The starting design was a nanobody (VHH) of 120 residues, modelled against a glyoxalase from Sphingomonadaceae, where it lay mainly across two helices. Everything said here about structures and binding outcomes was derived from computational prediction, not measurement.

Target sequence: MKLGTVTFFARDVDALAGFYTAALGLSPTVDDPPRYREVGAGGANIGFAAQAAYQTLCLEDEANPTGLRNILTFALPDANGMTDAVLRAVGCGAAVVRSPYSTHFGSMMAVLRDPEGNVFRLNAPLNADRPA

Starting nanobody: QVQLQESGGGLVQAGGSLRLSCAASGSIFNIIFTGWYRQAPGKQRELVAAIRPDGVTAYANSVKGRFTISRDNAANTVYLQMNSLKPEDTAVYYCNVYQRIGALKFEYYWGQGTQVTVSS

Folding the sequences together gives this model.
Amino acid sequence: MKLGTVTFFARDVDALAGFYTAALGLSPTVDDPPRYREVGAGGANIGFAAQAAYQTLCLEDEANPTGLRNILTFALPDANGMTDAVLRAVGCGAAVVRSPYSTHFGSMMAVLRDPEGNVFRLNAPLNADRPA
Amino acid sequence: QVQLQESGGGLVQAGGSLRLSCAASGSIFNIIFTGWYRQAPGKQRELVAAIRPDGVTAYANSVKGRFTISRDNAANTVYLQMNSLKPEDTAVYYCNVYQRIGALKFEYYWGQGTQVTVSS
């Protein structure tokens, strides 16, 4: 068993898929507008389904979620790219929830919000040999 | 298809100011943002400032409060006002356009760069 796809219910399929393509450099894998688009995210894909998918999946009562239930985390190769990645995402329409910070387990993280309010993280290994 | 030309670089003493200009021509449509990047010797090119078509700006922390990006839509020109310059601001500065050229296809277009040198 492996994860194939994580799917967002998008208010605007083209705009939201466009954000992840532009901000994070993800490549399209499925183009079925206006109902569905999909982008590659390494080991799994990210899908963007139109609001009608709630009805198709018999999930109509779930169409107005409250609170945050999920966070996707995208890995950077190292911390040197973190500032550039955050700034690029903001230039593409993201909001910063938490600016880059160091964790006690040797990573740098940032917390961002996409144009539809979904929260995601950027994570990178910290360079442990940098003195303070 | 987008042509970008920077100007306004030069040598300046620490604490001084410079204003960079970037004139754009060609097929200017579906712009995600226009920005300034810089590349110091031995370092990767880094985004310094960006401006969206709706006027929202973003800045690298290292320049926030010192640098200001602005745009003149009538002239198709983007500016970077650089104040309180430091020797670590020494780099080649590139203007760029990030453009949507297809449904989910995006491209960077770059100018040739302008040298900024800040002496101590």
């Amino acid at each position: 068993m492996k994860l194939g796809t994580v799917t967002f219910f998008a208010r605007d399929v083209d705009a939201l898929a466009g954000f992840y393509t532009a901000a994070l450099g993800l490549s399209p894998t499925v183009d079925d507008p206006p109902r569905y688009r999909e982008v590659g995210a390494g080991g799994a894909n990210i899908g963007f389904a139109a609001q009608a998918a709630y009805q198709t999946l018999c999930l109509e009562d779930e169409a107005n979620p409250t609170g945050l239930r999920n966070i996707l985390t995208f890995a950077l190769p190292d911390a040197n790219g973190m500032t550039d990645a955050v700034l690029r995402a903001v230039g593409c329409g993201a909001a910063v929830v938490r600016s880059p910070y160091s964790t006690h387990f040797g990573s740098m993280m940032a917390v961002l919000r996409d144009p539809e309010g979904n929260v995601f993280r950027l994570n990178a290994p910290l360079n442990a040999d940098r003195p303070a | 298809q987008v042509q970008l030309q920077e100007s306004g670089g030069g040598l300046v003493q620490a604490g001084g100011s410079l204003r960079l200009s970037c004139a754009a021509s060609g097929s200017i449509f579906n712009i995600i943002f226009t920005g300034w990047y810089r590349q110091a010797p031995g370092k990767q090119r880094e985004l310094v400032a960006a401006i969206r078509p709706d006027g929202v700006t973003a800045y690298a922390n290292s320049v926030k409060g010192r640098f200001t990006i602005s745009r003149d839509n009538a002239a198709n020109t983007v500016y970077l006002q650089m104040n309180s310059l430091k020797p670590e601001d020494t780099a080649v500065y590139y203007c760029n356009v990030y453009q949507r050229i297809g449904a989910l296809k995006f491209e960077y277009y770059w100018g040739q760069g302008t040298q900024v040198t800040v002496s101590s």

Residues are numbered sequentially along each chain, not by an antibody scheme. On one side of the site, CDR3 placed L104 against target A17, T21, P28 and R37, and F106 against target G18, T21 and A22. On the other, I32 and F33 of CDR1 met target C92, F33 and CDR2 residue R52 covered target G91, and A58 of CDR2 rested on target V90. Framework residue L47 lay against target L87 and made a backbone hydrogen bond to target D84. Binder Y98 spanned the helices, touching target A22 and C92 and hydrogen bonding to the A22 backbone and to R88. Binder Y108 also lay against and hydrogen bonded to that arginine.

## Step 1: F29->D

The CDR1 substitution F29->D was predicted to improve binding and became the baseline, the design on which further substitutions were made. Neither side chain held a steady contact with the target, but binder R52 gained a hydrogen bond to the backbone of target V90 and a contact with G93. The benefit may therefore have been indirect.

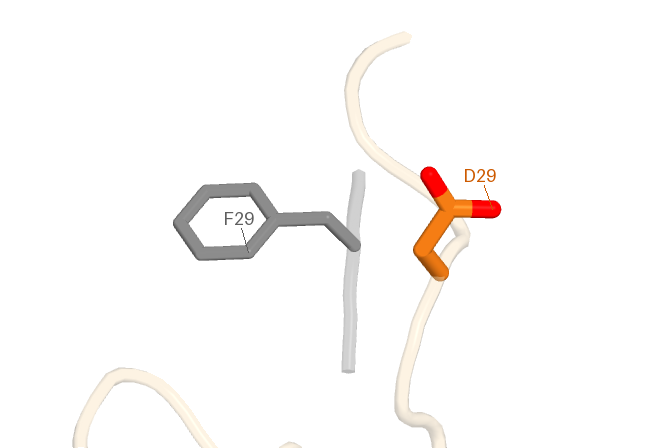
F29->D, with the old side chain gray and the new one orange; target residues, blue in close-ups, are too distant to appear here. The close-ups each come from a single predicted structure, whose polar contacts are dashed; only those that persist from model to model count as bonds in the text.

## Step 2: Y98->F

With Y98->F in CDR3, predicted binding was much weaker. Phenylalanine still lay against target A22 and C92, but without the hydroxyl it lost the hydrogen bonds to the A22 backbone and R88. The ring alone was apparently insufficient, and tyrosine was kept.

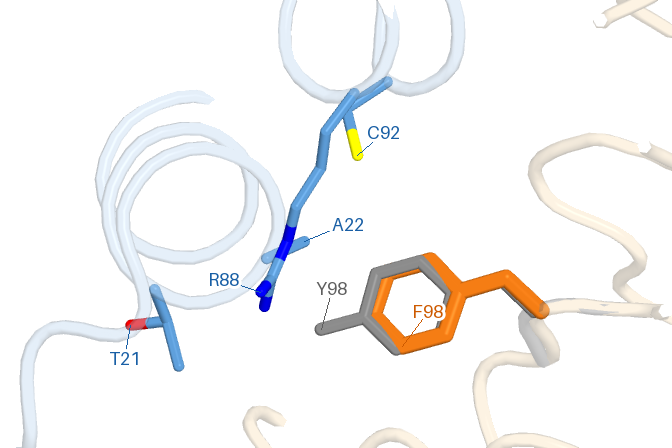
Y98->F beside target T21, A22, R88 and C92.

## Step 3: Y59->I

Y59->I in CDR2 left predicted binding essentially unchanged and was not adopted. Both side chains only grazed target L87, suggesting that little depended on the ring at this peripheral position.

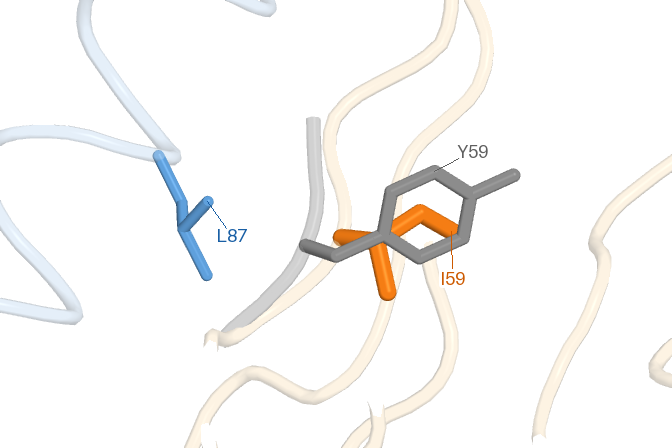
Y59->I with target L87.

## Step 4: L104->M

The CDR3 variant L104->M was superior by the score and was carried forward. Methionine preserved the contacts of leucine with target A17, P28 and R37 and added one with G18. Its longer, unbranched side chain probably followed this surface more closely while remaining nonpolar.

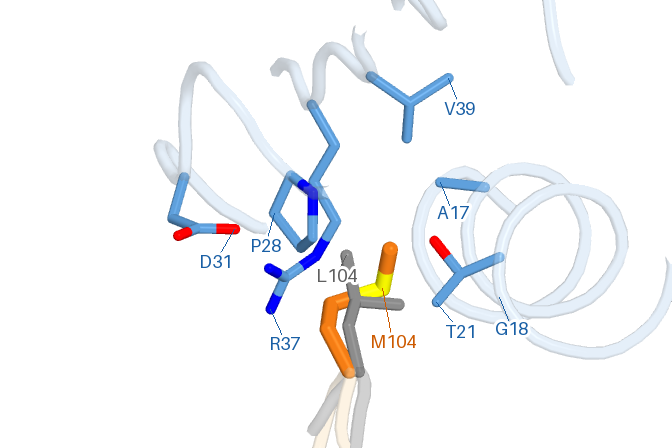
L104->M among target A17, G18, T21, P28, D31, R37 and V39.

## Step 5: F106->T

F106->T in CDR3 was predicted to impair binding severely and was discarded. Phenylalanine had covered target G18, T21 and A22, whereas threonine reached only A22. Elsewhere, binder R100 gained packing and a hydrogen bond at the backbone of target G18, and binder M104 exchanged target G18 for T21. Binder F33 and R52 lost their contacts with target R88 and G93, respectively. Glycine and alanine leave a shallow face on a helix, which likely suited a broad ring better than a short polar group.

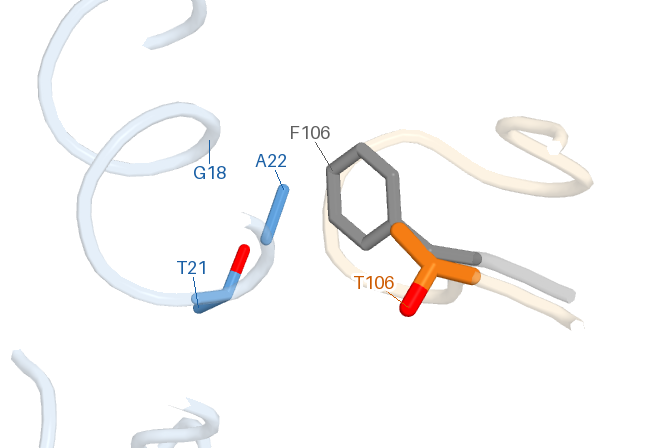
F106->T against target G18, T21 and A22.

## Step 6: F33->L

F33->L in CDR1 was far inferior by the score, so phenylalanine stayed. Its ring had rested on target R88, G91 and C92, at the end of a helix, while the leucine variant could not be placed reliably on the target. Hydrophobicity without a flat aromatic face may have been inadequate here.

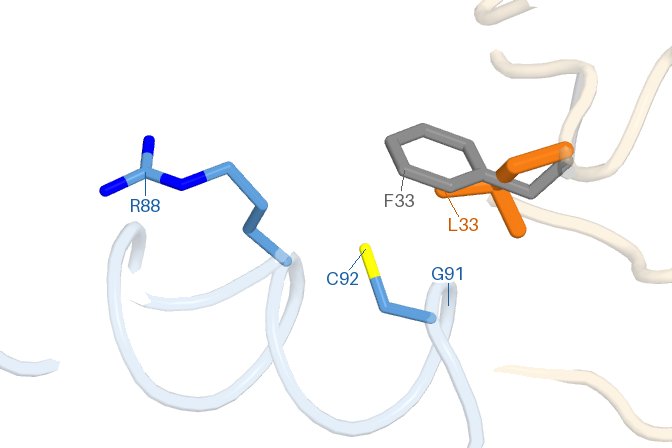
F33->L laid onto the baseline pose, with target R88, G91 and C92.

## Step 7: Y98->L

Predicted binding became much weaker with Y98->L, which was rejected. In this baseline, tyrosine packed against target A22 and C92 and hydrogen bonded to the A22 backbone. Leucine made no such bond and scarcely reached either residue, presumably because it was too short.

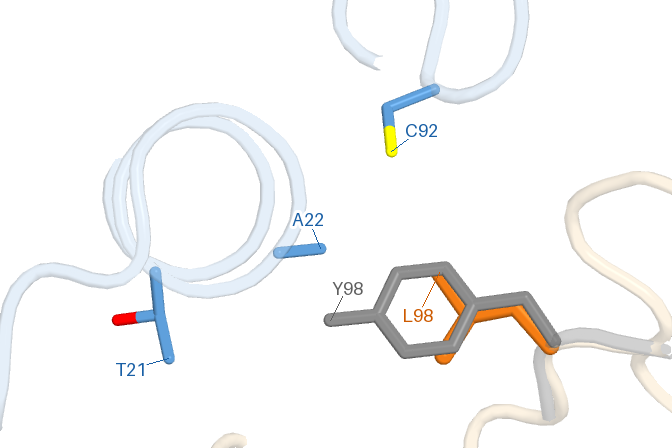
Y98->L near target T21, A22 and C92.

## Step 8: Y98->F

Y98->F, now made in the baseline carrying M104, was again far inferior by the score and was dropped. Contacts with target A22 and C92 survived, but the hydrogen bond to A22 disappeared, and binder F33 lost contact with target R88. Since Y98 had no hydrogen bond to R88 in this baseline, the result pointed to the importance of its bond to the A22 backbone.

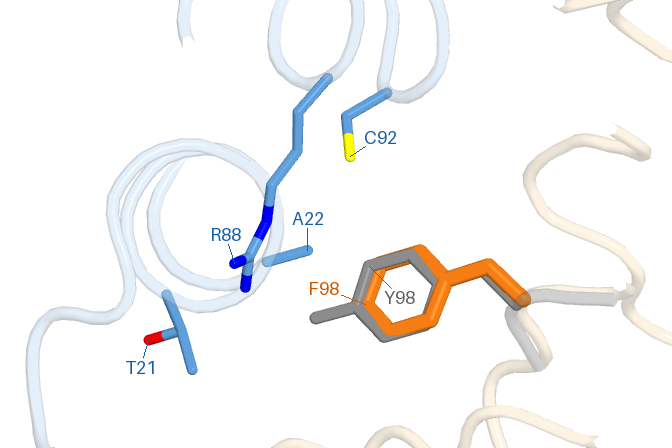
Y98->F with target T21, A22, R88 and C92.

## Step 9: Y98->E

Introducing an acid through Y98->E was predicted to impair binding greatly, and the baseline stood. Tyrosine had linked target A22 and C92, but with glutamate no dependable binding geometry emerged. A carboxylate cannot donate a hydrogen bond to a backbone carbonyl and would probably be costly to bury between these residues.

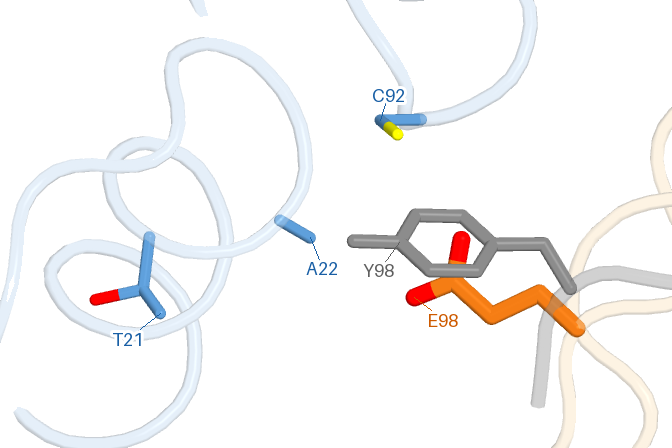
Y98->E superimposed on the baseline pose, beside target T21, A22 and C92.

## Step 10: M104->W

M104->W gave much weaker predicted binding, and methionine was retained. It had fitted against target A17, G18, P28 and R37, whereas the placement of the tryptophan variant was uncertain. As leucine and methionine were both accommodated, the rigid indole was plausibly too bulky.

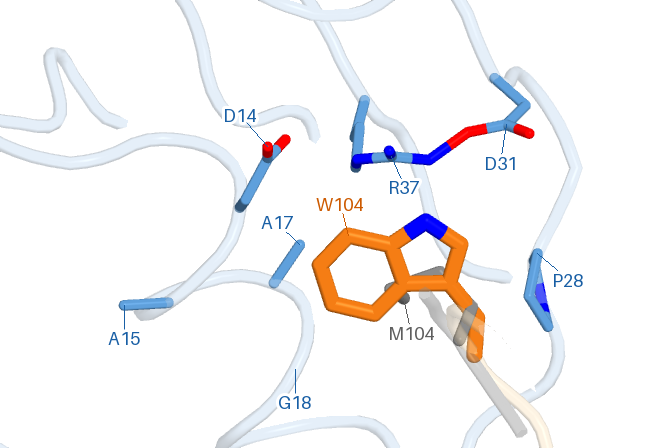
M104->W among target D14, A15, A17, G18, P28, D31 and R37.

## Step 11: F33->H

By the score, F33->H was far inferior and was set aside. The prediction offered no trustworthy arrangement to compare with the packing of phenylalanine on target R88, G91 and C92. Histidine is aromatic but smaller and more polar, so this result and the leucine result together suggested a need for a large, nonpolar ring.

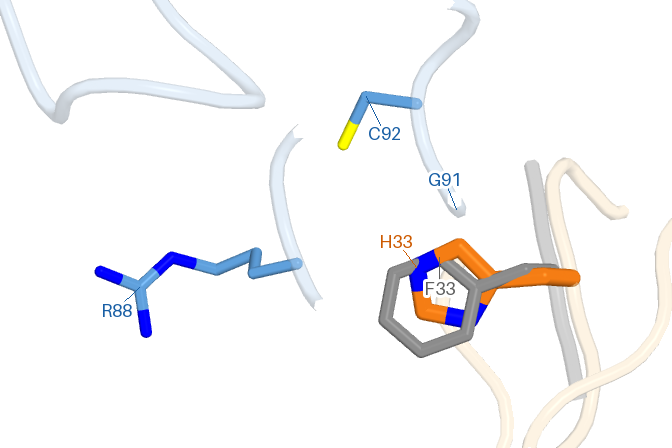
F33->H overlaid on the baseline pose, with target R88, G91 and C92.

## Step 12: Y98->R

Y98->R was predicted to impair binding sharply and was not kept. The variant had no well-defined position on the target. Arginine can donate hydrogen bonds, but its charged, flexible side chain probably could not reproduce the way tyrosine both packed on target A22 and C92 and bonded to the backbone.

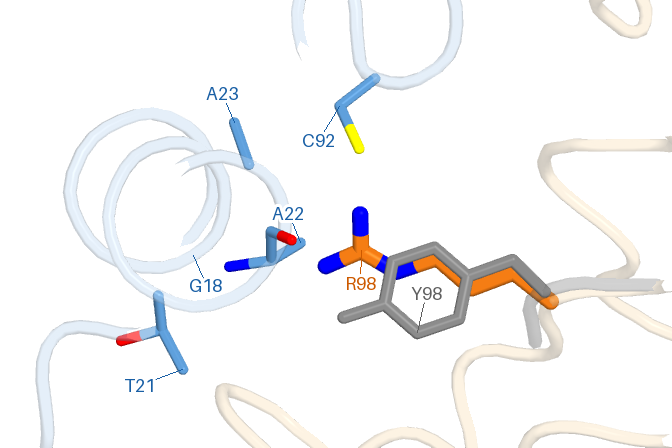
Y98->R laid onto the baseline pose, near target G18, T21, A22, A23 and C92.

## Step 13: Y108->D

With Y108->D in CDR3, predicted binding was stronger, and the substitution joined D29 and M104 in the baseline. By this stage tyrosine only brushed target R88, whereas aspartate formed a salt bridge with it. The binder framework also engaged that arginine, through a new hydrogen bond from Y37 and new packing from L47. Charge pairing may have held R88 where these neighbours could reach it.

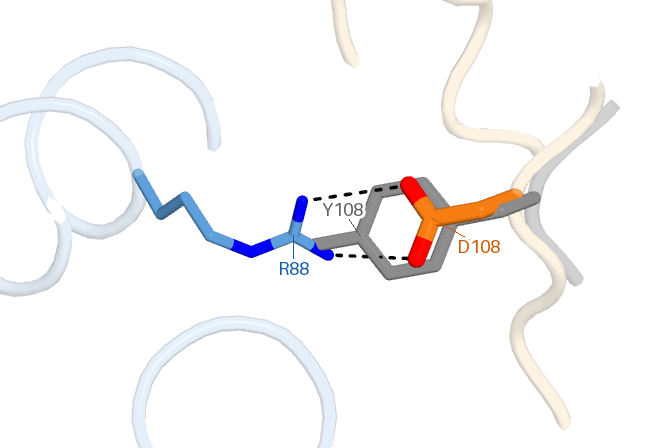
Y108->D with target R88.

## Step 14: F106->L

The F106->L variant was far inferior by the score, leaving the baseline as it was. The ring had covered target G18, T21 and A22, but with leucine the complex could not be modelled with confidence. Taken with the threonine result, this implied that the breadth of the ring mattered beyond its nonpolar character.

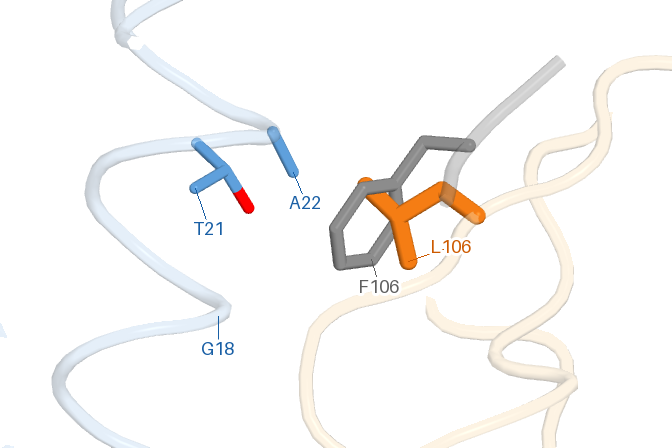
F106->L beside target G18, T21 and A22.

## Step 15: N30->G

N30->G in CDR1 was comparable to the baseline by the score and was not carried forward. Neither residue touched the target consistently, which may explain why removing the side chain mattered so little.

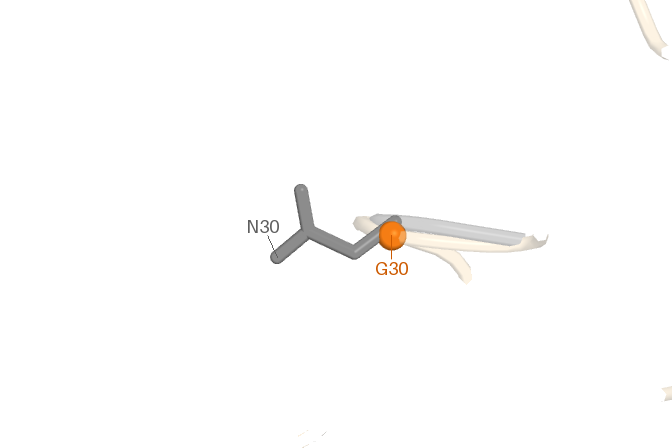
N30->G, with no target residue near enough to be drawn.

## Step 16: Y98->I

After Y98->I, predicted binding was much weaker, so tyrosine remained. No reliable placement was found for the variant. Isoleucine is short and branched, and it likely lacked both the reach to link target A22 and C92 and any substitute for the hydroxyl.

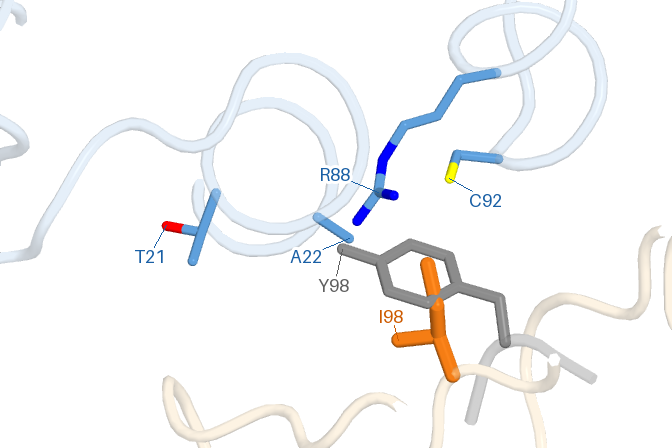
Y98->I near target T21, A22, R88 and C92.

## Step 17: R100->K

R100->K in CDR3 made no appreciable difference to predicted binding, and arginine was kept. It had made only marginal contact with target D14, and lysine made no persistent contact. The exchange preserved the positive charge and apparently disturbed little.

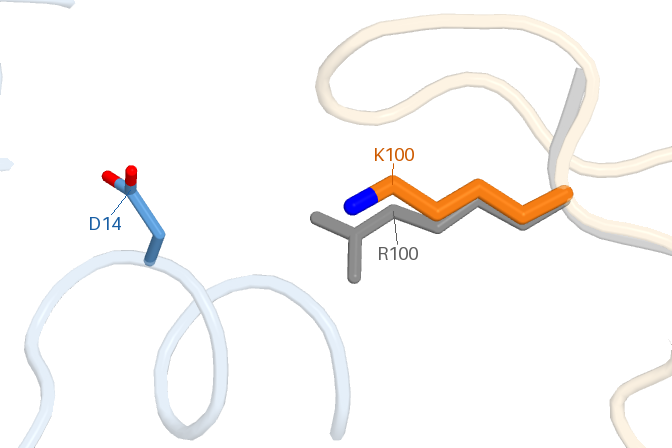
R100->K with target D14.

## The resulting design

The best design carried F29->D/L104->M/Y108->D. It was far superior to the starting nanobody by the score, and its interface was predicted with confidence.

Final nanobody: QVQLQESGGGLVQAGGSLRLSCAASGSIDNIIFTGWYRQAPGKQRELVAAIRPDGVTAYANSVKGRFTISRDNAANTVYLQMNSLKPEDTAVYYCNVYQRIGAMKFEDYWGQGTQVTVSS

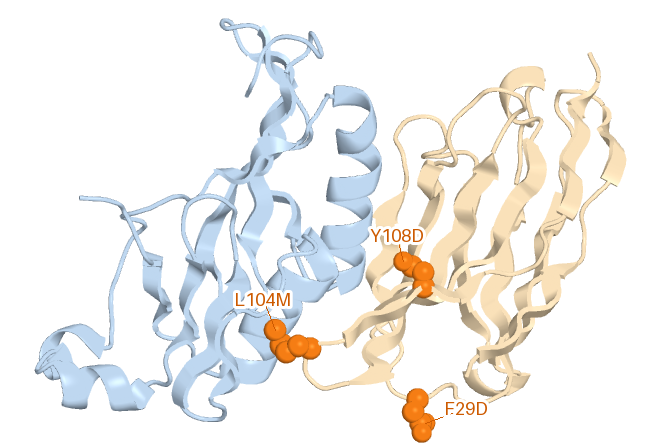
The final complex, with the target pale blue, the binder pale orange and the side chains of F29->D/L104->M/Y108->D as orange spheres.

The predictions favored an aromatic core on the binder: phenylalanine at 33 over target R88, G91 and C92, phenylalanine at 106 over target G18, T21 and A22, and tyrosine at 98 between the helices, its hydroxyl bonded to the backbone of target A22. Around this core they favored a flexible, nonpolar methionine at 104 and an aspartate at 108 paired with target R88, with supporting contacts from binder I32, Y37, L47, R52 and A58. Aspartate at 29 was preferred despite having no steady contact, while the substitutions tried at 30, 59 and 100 were neutral. The changes to avoid, according to the predictions, were smaller or more polar side chains at 33 and 106, the bulk of tryptophan at 104, and replacement of tyrosine at 98, even by phenylalanine.